The target is the small ribosomal subunit protein eS24 from Methanococcus aeolicus.

Target sequence: MEIKITSDRANPLLHRREVKFIANYDGTTPSVNEIKMKITAMLNADKSLTIVDSICQEYGNTESLGYVKIYDDEKSMNLFEKKSVLEKNKIEEAETTEEDGE

Starting nanobody, numbered sequentially along its chain: QLQLQESGPGLVKPSETLSLTCTVSGGIDGDPNIVYGWIRQPPGKGLEWIGHIDGSGNTNYEPSLENRVTISVDTSKNQFSLKLSSVTAADTAVYYCARADTNLDGEHRGQGTLVTVSS

Co-folded model of the target and the binder:
């Protein structure tokens, strides 16, 4: 899986970094955990503070558009992020495969 | 277009209270997903979050400043304000007011106003 960052900006009011990217892959759409592992490694960020907001697969290809939010701390993440999004990220992360660690 | 404008004194004496007002040209939104807040940039340093107030009136402040900071809203004047008490030279900075929607990316930020703490 290859990730190209298309936008990377700070939002100091919300205590987060807002990152948009393109993911190119063979086979199935990457898991939340795979994306978190790759993004945090590329950006030297804390995985526990990284929320995958959306992954949108482009029609008929192996490319997805993604948006992640990287919070400064757990307090800010819990304050500003919707609880449903937090739970979804937590559940999808728990569905880890052996390949998610790349 | 949505615009934010800071106003207030540019010089404040040590131990006194720094008081700034932000006027929001589009008005203050009561949506709890919209936050209004203050950030600052001390000379030669990066941006520092001070705190915010949401459309429901809930406030959150930077822990190191919490005992000195009050942020409030006046919806009738389309304004929100910052009061920072007991200032020292360490509080000299460019102060920005800002607005963000927690569901969207990005923020709207004012032009900034330099506040100098000096006798």
């Amino acid at each position: 899986m290859e990730i190209k960052i298309t936008s990377d900006r700070a939002n100091p009011l919300l205590h987060r970094r807002e990152v948009k990217f393109i993911a190119n892959y063979d086979g199935t759409t990457p898991s939340v955990n795979e994306i978190k592992m790759k993004i945090t490694a590329m950006l030297n960020a804390d995985k526990s503070l990284t929320i995958v907001d959306s992954i949108c697969q482009e029609y008929g290809n192996t490319e997805s558009l993604g948006y992640v939010k990287i919070y400064d701390d757990e307090k800010s993440m819990n304050l500003f992020e919707k609880k449903s999004v937090l739970e979804k990220n937590k559940i999808e992360e728990a569905e880890t495969t052996e390949e998610d660690g790349e | 277009q949505l615009q934010l404008q800071e106003s207030g004194p540019g010089l404040v004496k040590p131990s006194e209270t720094l008081s700034l007002t932000c006027t929001v040209s589009g008005g203050i939104d009561g949506d709890p997903n919209i936050v209004y807040g203050w950030i600052r940039q001390p000379p030669g340093k990066g941006l520092e979050w001070i705190g915010h107030i949401d459309g429901s009136g809930n406030t959150n402040y930077e822990p190191s400043l919490e005992n000195r900071v009050t942020i409030s809203v006046d919806t009738s004047k389309n304004q929100f304000s910052l009061k920072l008490s007991s200032v020292t030279a360490a509080d000299t900075a460019v102060y920005y007011c800002a607005r963000a929607d927690t569901n969207l990316d990005g923020e709207h930020r004012g032009q900034g106003t330099l506040v100098t703490v000096s006798s």

The structures and binding effects described here are all inferred by computation, and none has been measured.

## Mutant 1

The starting nanobody, our initial reference, has no reliably modelled position on the target. What happens with N60W in its CDR2 loop, plus L104N and E107H in CDR3?

The mutant ranks slightly lower and is set aside. Its placement is also uncertain, so no contacts can explain the difference.

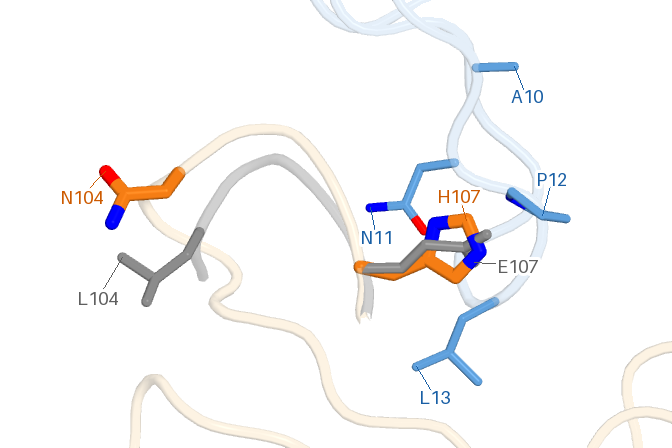
E107H and L104N near target Ala10, Asn11, Pro12 and Leu13, with old side chains gray, new ones orange and target residues blue. Dashes in these pictures mark polar contacts in a single prediction; the text goes by what most predictions agree on, which may be fewer bonds.

## Mutant 2

Binder Asp105 in CDR3 has no dependable partner. What if D105N removes its charge while keeping its shape?

Predicted binding is weaker, and the pose remains unresolved. Neutralizing this side chain is evidently not enough, and the reference stands.

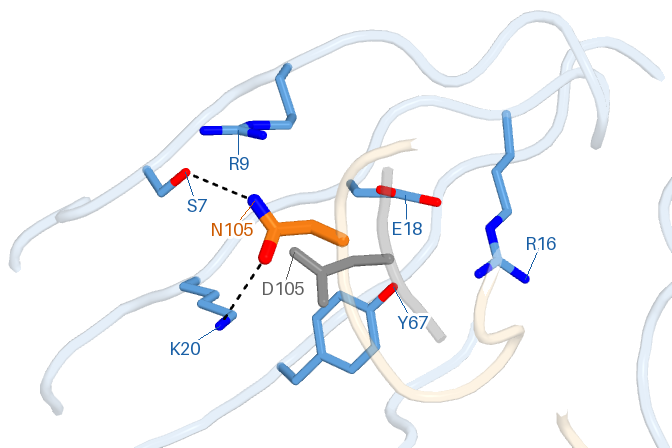
D105N near target Arg16, Glu18, Lys20 and Tyr67.

## Mutant 3

Still without trustworthy contacts, how does the nanobody respond to larger side chains, V35M in CDR1 with N103Y and E107R in CDR3?

It ranks worse, so all three are dropped. No convincing binding mode emerges to suggest why.

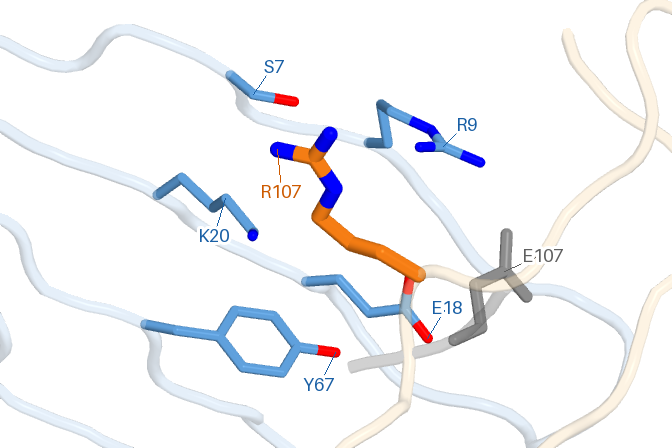
E107R near target Arg9, Glu18, Lys20 and Tyr67, with the old binder overlaid on the new pose.

## Mutant 4

What about D54N and S56G in CDR2 with D105P in CDR3, replacing three residues that lack established partners?

Predicted affinity rises, and this mutant becomes the reference. A defined pose appears, with binder Pro105 against target Tyr67, while Asn54 and Gly56 make no lasting contact. Proline may stiffen the loop and offer the aromatic ring a nonpolar surface, although its effect cannot be separated from the other two mutations.

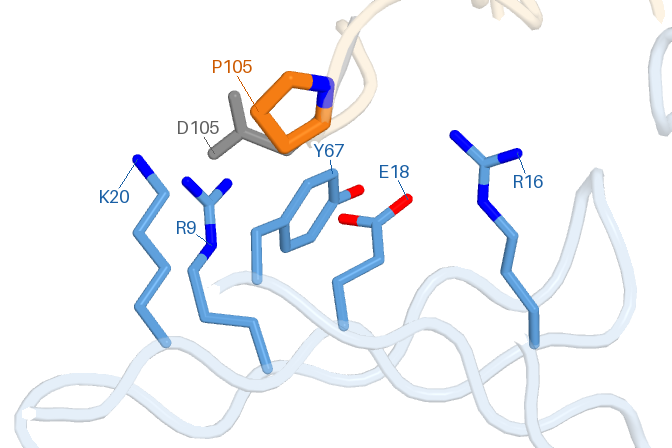
D105P near target Arg16, Glu18, Lys20 and Tyr67.

## Mutant 5

Binder Val35 now nestles against target Leu13, Leu14 and Phe80, Ala100 against target Leu14, and Pro105 against target Tyr67. What do V35F, A100S and P105D do together?

The mutant ranks lower and is discarded. The defined pose is lost. Phenylalanine may crowd the hydrophobic patch, serine may be too polar for it, or the loop may need its proline.

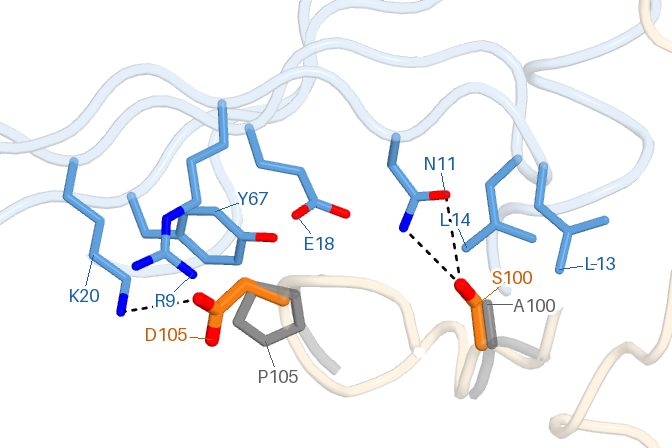
P105D and A100S near target Leu13, Leu14, Glu18, Lys20 and Tyr67.

## Mutant 6

Asn60 in CDR2 only grazes target Leu79. What follows when N60G removes its side chain?

Predicted binding is stronger, and Gly60 joins the reference. It has no consistent target contact, so the contacts do not explain the gain. Perhaps glycine relaxes the backbone or avoids placing a polar amide beside the leucine.

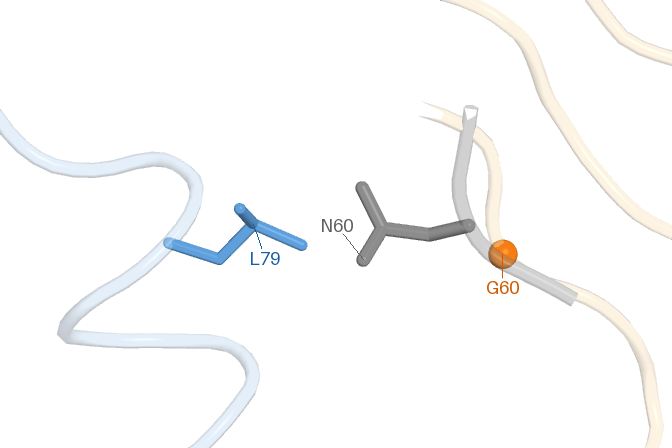
N60G near target Leu79.

## Mutant 7

Asp29 in CDR1 has no regular partner on the target. Does D29G, which removes a charge and adds flexibility, matter?

The ranking hardly moves, and Asp29 stays. Glycine finds no partner either, consistent with a position outside the interface.

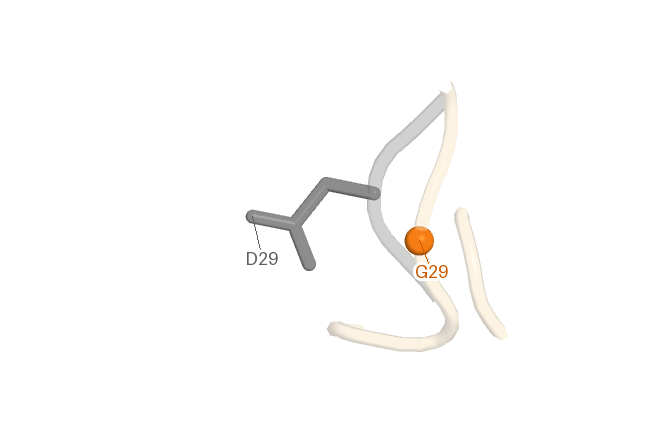
D29G, with no target residue near enough to draw.

## Mutant 8

Gly57 in CDR2 also lacks a stable contact. What does G57L achieve by adding a hydrophobic side chain?

Predicted affinity is essentially unchanged, so the reference keeps glycine. Leucine does not engage the target, and probably has no surface to bury itself against.

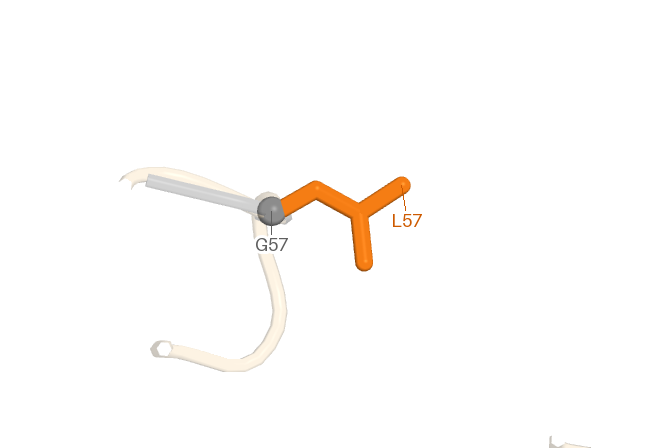
G57L, with no target residue in drawing range.

## Mutant 9

Glu107 in CDR3 brushes target Asn11, Pro12 and Leu13. How does E107L fare?

It ranks higher and is carried forward. Leu107 touches the same residues just as lightly, so no new contact accounts for the result. A nonpolar side chain may simply sit more comfortably beside proline and leucine than a carboxylate, which prefers to stay hydrated.

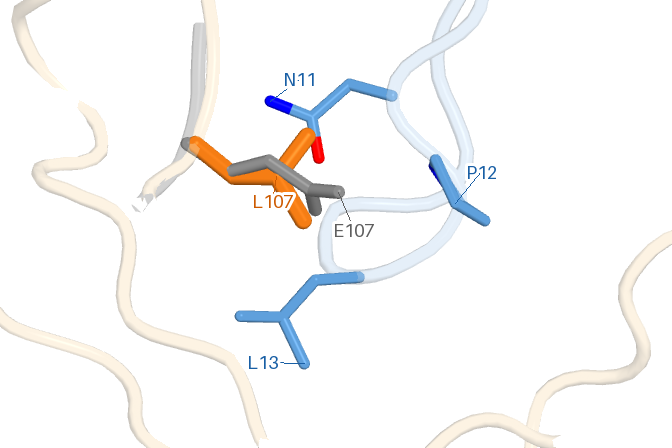
E107L near target Asn11, Pro12 and Leu13.

## Mutant 10

Binder Tyr36 skims target Leu13, Pro105 rests on target Tyr67, and Leu107 skirts target Asn11, Pro12 and Leu13. What comes of combining Y36V, P105R and L107S?

Predicted affinity falls sharply, and none is kept. Val36 still skims Leu13, Ser107 reaches only Asn11, and binder Ile39 now meets Leu13. Arg105 lies against target Tyr67 and Lys20, bringing two positive charges together. That repulsion is a plausible cost, though the two shortened side chains could contribute.

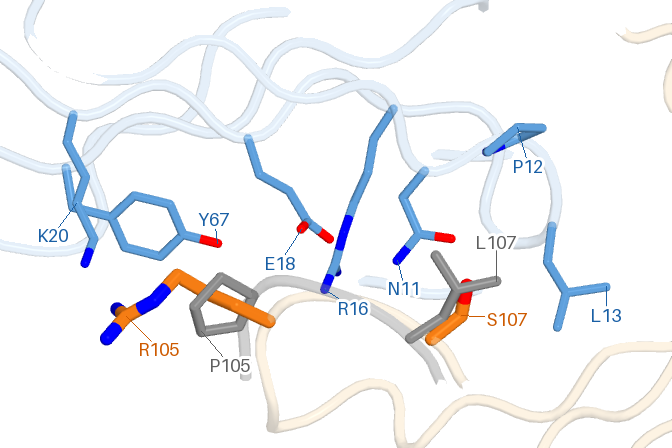
P105R and L107S near target Asn11, Pro12, Leu13, Lys20 and Tyr67.

## Mutant 11

Given Tyr36's marginal contact with target Leu13, what does Y36I do alone?

The mutant ranks worse, so tyrosine remains. Ile36 retains the light contact, and binder Leu107 settles onto target Pro12, neither of which explains the loss. The aromatic ring may support the nanobody's own structure in a way that isoleucine, like valine before it, cannot.

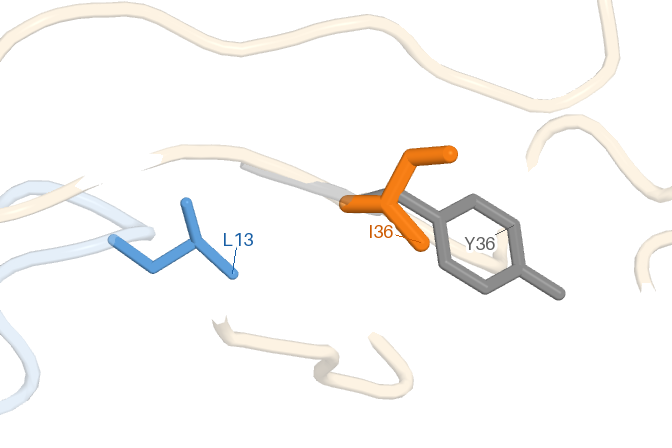
Y36I near target Leu13.

## Mutant 12

Binder Gly30 has no persistent contact, Leu104 forms a backbone hydrogen bond to target Arg16, and Leu107 borders target Asn11, Pro12 and Leu13. Where do G30T, L104Y and L107E lead?

Predicted binding weakens, leaving the reference in place. Thr30 stays unengaged, Tyr104 preserves the hydrogen bond, Glu107 keeps the glancing contacts, and binder Pro105 additionally meets target Lys20. Restoring glutamate is the likeliest cause, since the opposite mutation helped on its own.

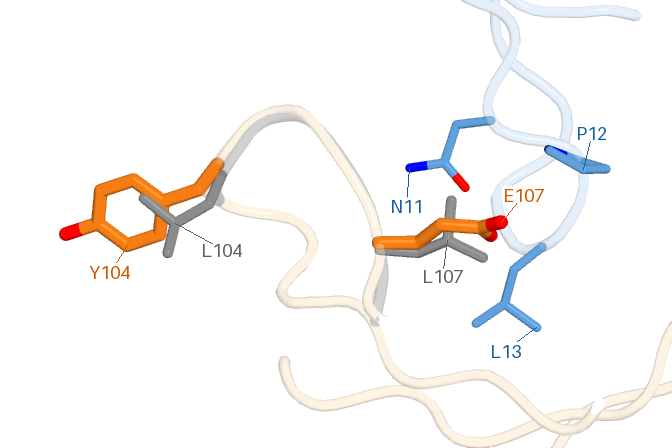
L104Y and L107E, with target Asn11, Pro12 and Leu13.

## Mutant 13

Binder Asn54 has no fixed partner, while Leu104 bonds to target Arg16 and Pro105 leans on target Tyr67. What is the effect of N54D, L104Y and P105D?

This combination ranks lower and is not retained. Asp54 remains unengaged and Tyr104 keeps the backbone bond. Asp105 contacts Tyr67 and forms a salt bridge with target Lys20, but also presses against the negative target Glu18. Elsewhere, binder His52 and Leu107 gain contact with target Leu79 and Pro12, respectively, while binder Thr102 loses target Phe80. Repulsion and a looser loop may outweigh the salt bridge, though no mutation is isolated here.

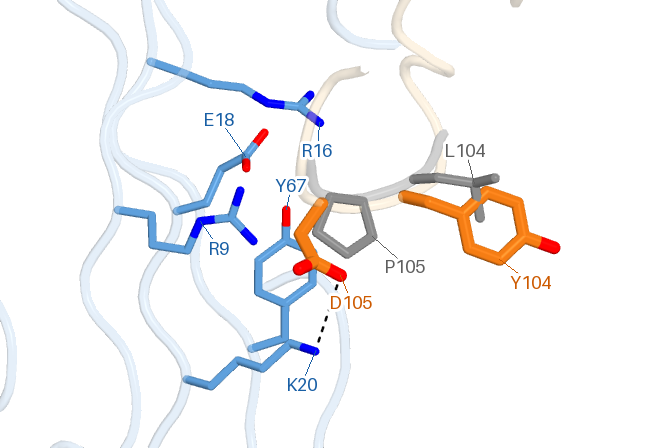
P105D and L104Y near target Arg16, Glu18, Lys20 and Tyr67.

## Mutant 14

Ala100 in CDR3 sits against target Leu14. What happens when A100V enlarges it?

Predicted binding is much weaker, and alanine stays. Valine reaches both target Leu13 and Leu14, but touching more need not mean fitting better. Its branched side chain probably crowds a tight space or strains the loop.

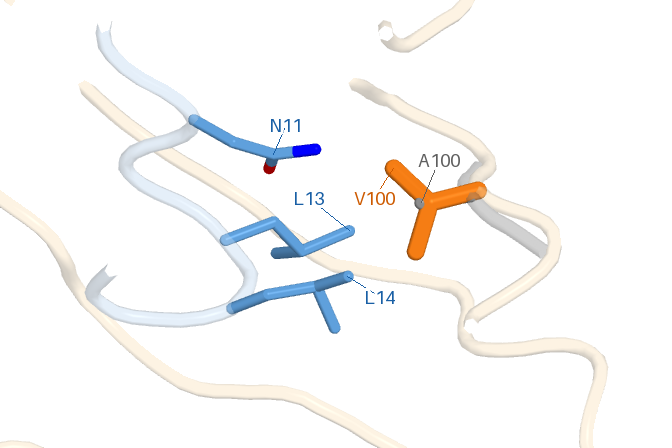
A100V near target Asn11, Leu13 and Leu14.

## Mutant 15

Arg99, at the base of CDR3, makes faint contact with target Leu13. How does the aromatic replacement R99Y compare?

It ranks worse and is dropped. Tyr99 is similarly peripheral, while binder Trp49 and Leu107 close onto target Pro12, with Trp49 also hydrogen bonding to its backbone. These gains leave the decline unexplained, although arginine might help shape CDR3.

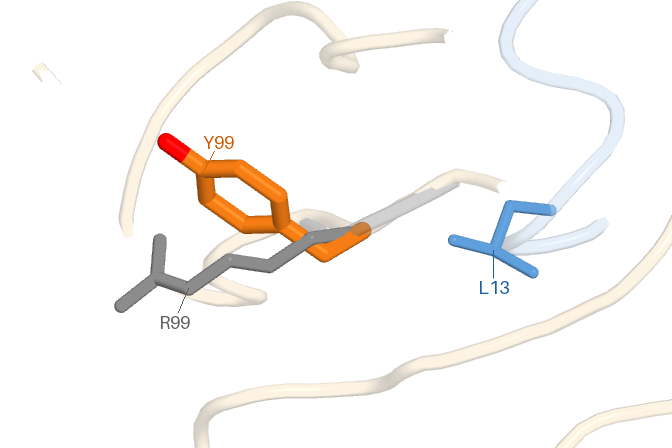
R99Y near target Leu13.

## Mutant 16

Binder Leu104 holds target Arg16 through a backbone hydrogen bond. What does L104Y do without companions?

Predicted affinity stays about level, and the reference keeps leucine. The bond survives, and binder Pro105 and Leu107 add packing against target Glu18 and Pro12, respectively. A backbone interaction plausibly tolerates either side chain, which points to the other mutations as the costs in mutants 12 and 13.

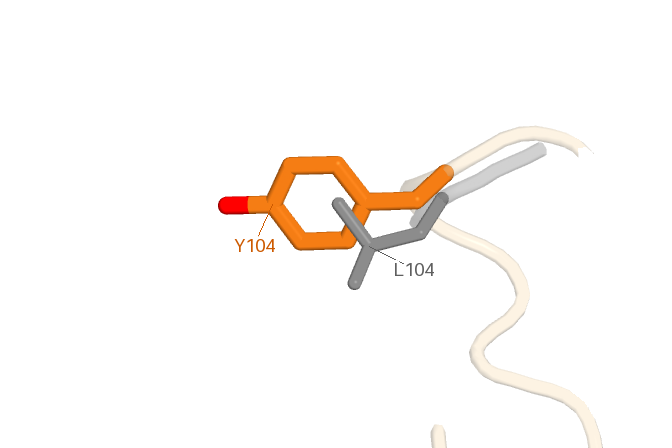
L104Y, with no target residue close enough to show.

## Mutant 17

Binder Pro105 lies against target Tyr67. What if P105K puts a long, positive side chain there?

Predicted affinity falls, so proline is retained. Lys105 contacts target Glu18, Lys20 and Tyr67, with its charge close to that of Lys20. Because this surface carries both signs, either charge seems to meet a repelling neighbor, and every replacement also gives up proline's rigidity.

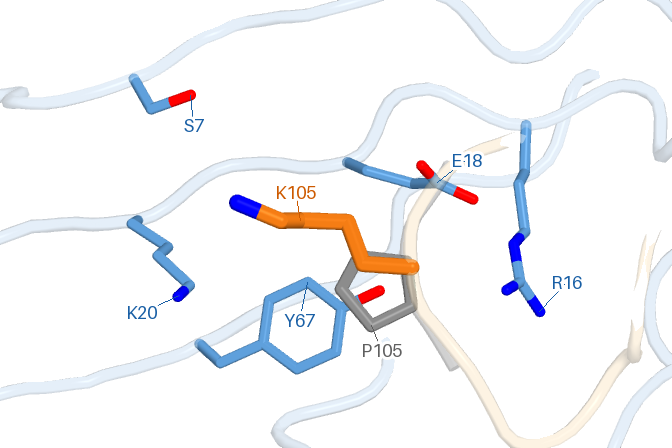
P105K near target Arg16, Glu18, Lys20 and Tyr67.

## Mutant 18

Thr102 in CDR3 contacts target Leu14 and Phe80 and makes a backbone hydrogen bond to target Arg16. What does T102V change by swapping its hydroxyl for a methyl?

The two rank about equally, and threonine stays. Valine preserves all these interactions, while binder Pro105 picks up target Lys20. The shared branched shape appears to matter more than the hydroxyl.

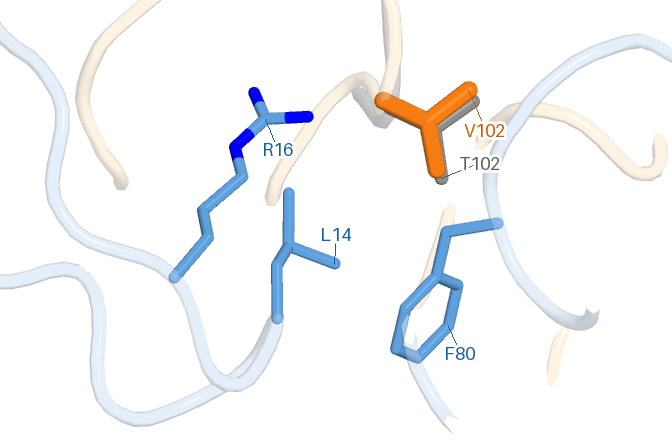
T102V near target Leu14, Arg16 and Phe80.

## The resulting design

The best design overall is mutant 9, carrying D54N, S56G, N60G, D105P and E107L. It ranks far higher than the start, though its interface is predicted with only moderate confidence.

Final sequence: QLQLQESGPGLVKPSETLSLTCTVSGGIDGDPNIVYGWIRQPPGKGLEWIGHINGGGNTGYEPSLENRVTISVDTSKNQFSLKLSSVTAADTAVYYCARADTNLPGLHRGQGTLVTVSS

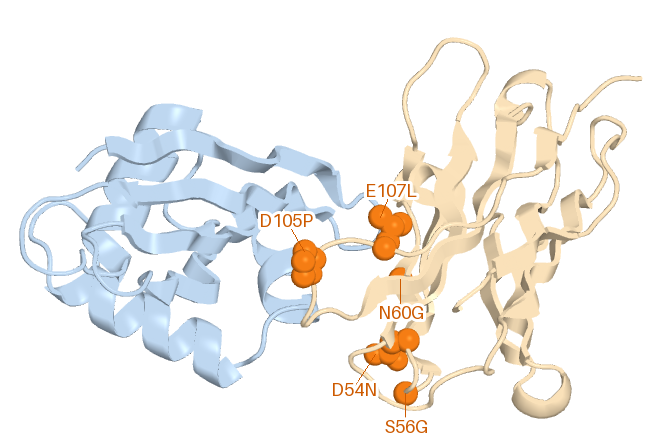
The final complex, with the target pale blue, the binder pale orange and side chains that differ from the start as orange spheres.

The predictions favor a binder that covers target Leu13, Leu14 and Phe80 with compact side chains: valine at 35, alanine at 100, and threonine or valine at 102. Hydrophobic framework residues extend this surface, with Ile39 on target Pro12 and Trp49 on target Leu13 and His15. Backbone hydrogen bonds anchor CDR3, linking Thr102 and Leu104 to target Arg16, and Gly106 to target Asn11 and Glu18.

Around that core, the models prefer proline at binder position 105 against target Tyr67, leucine over glutamate at 107, and glycine at 60. They favor keeping binder Tyr36 and Arg99 despite their slight contacts, and avoiding both extra bulk at 100 and a charge of either sign at 105.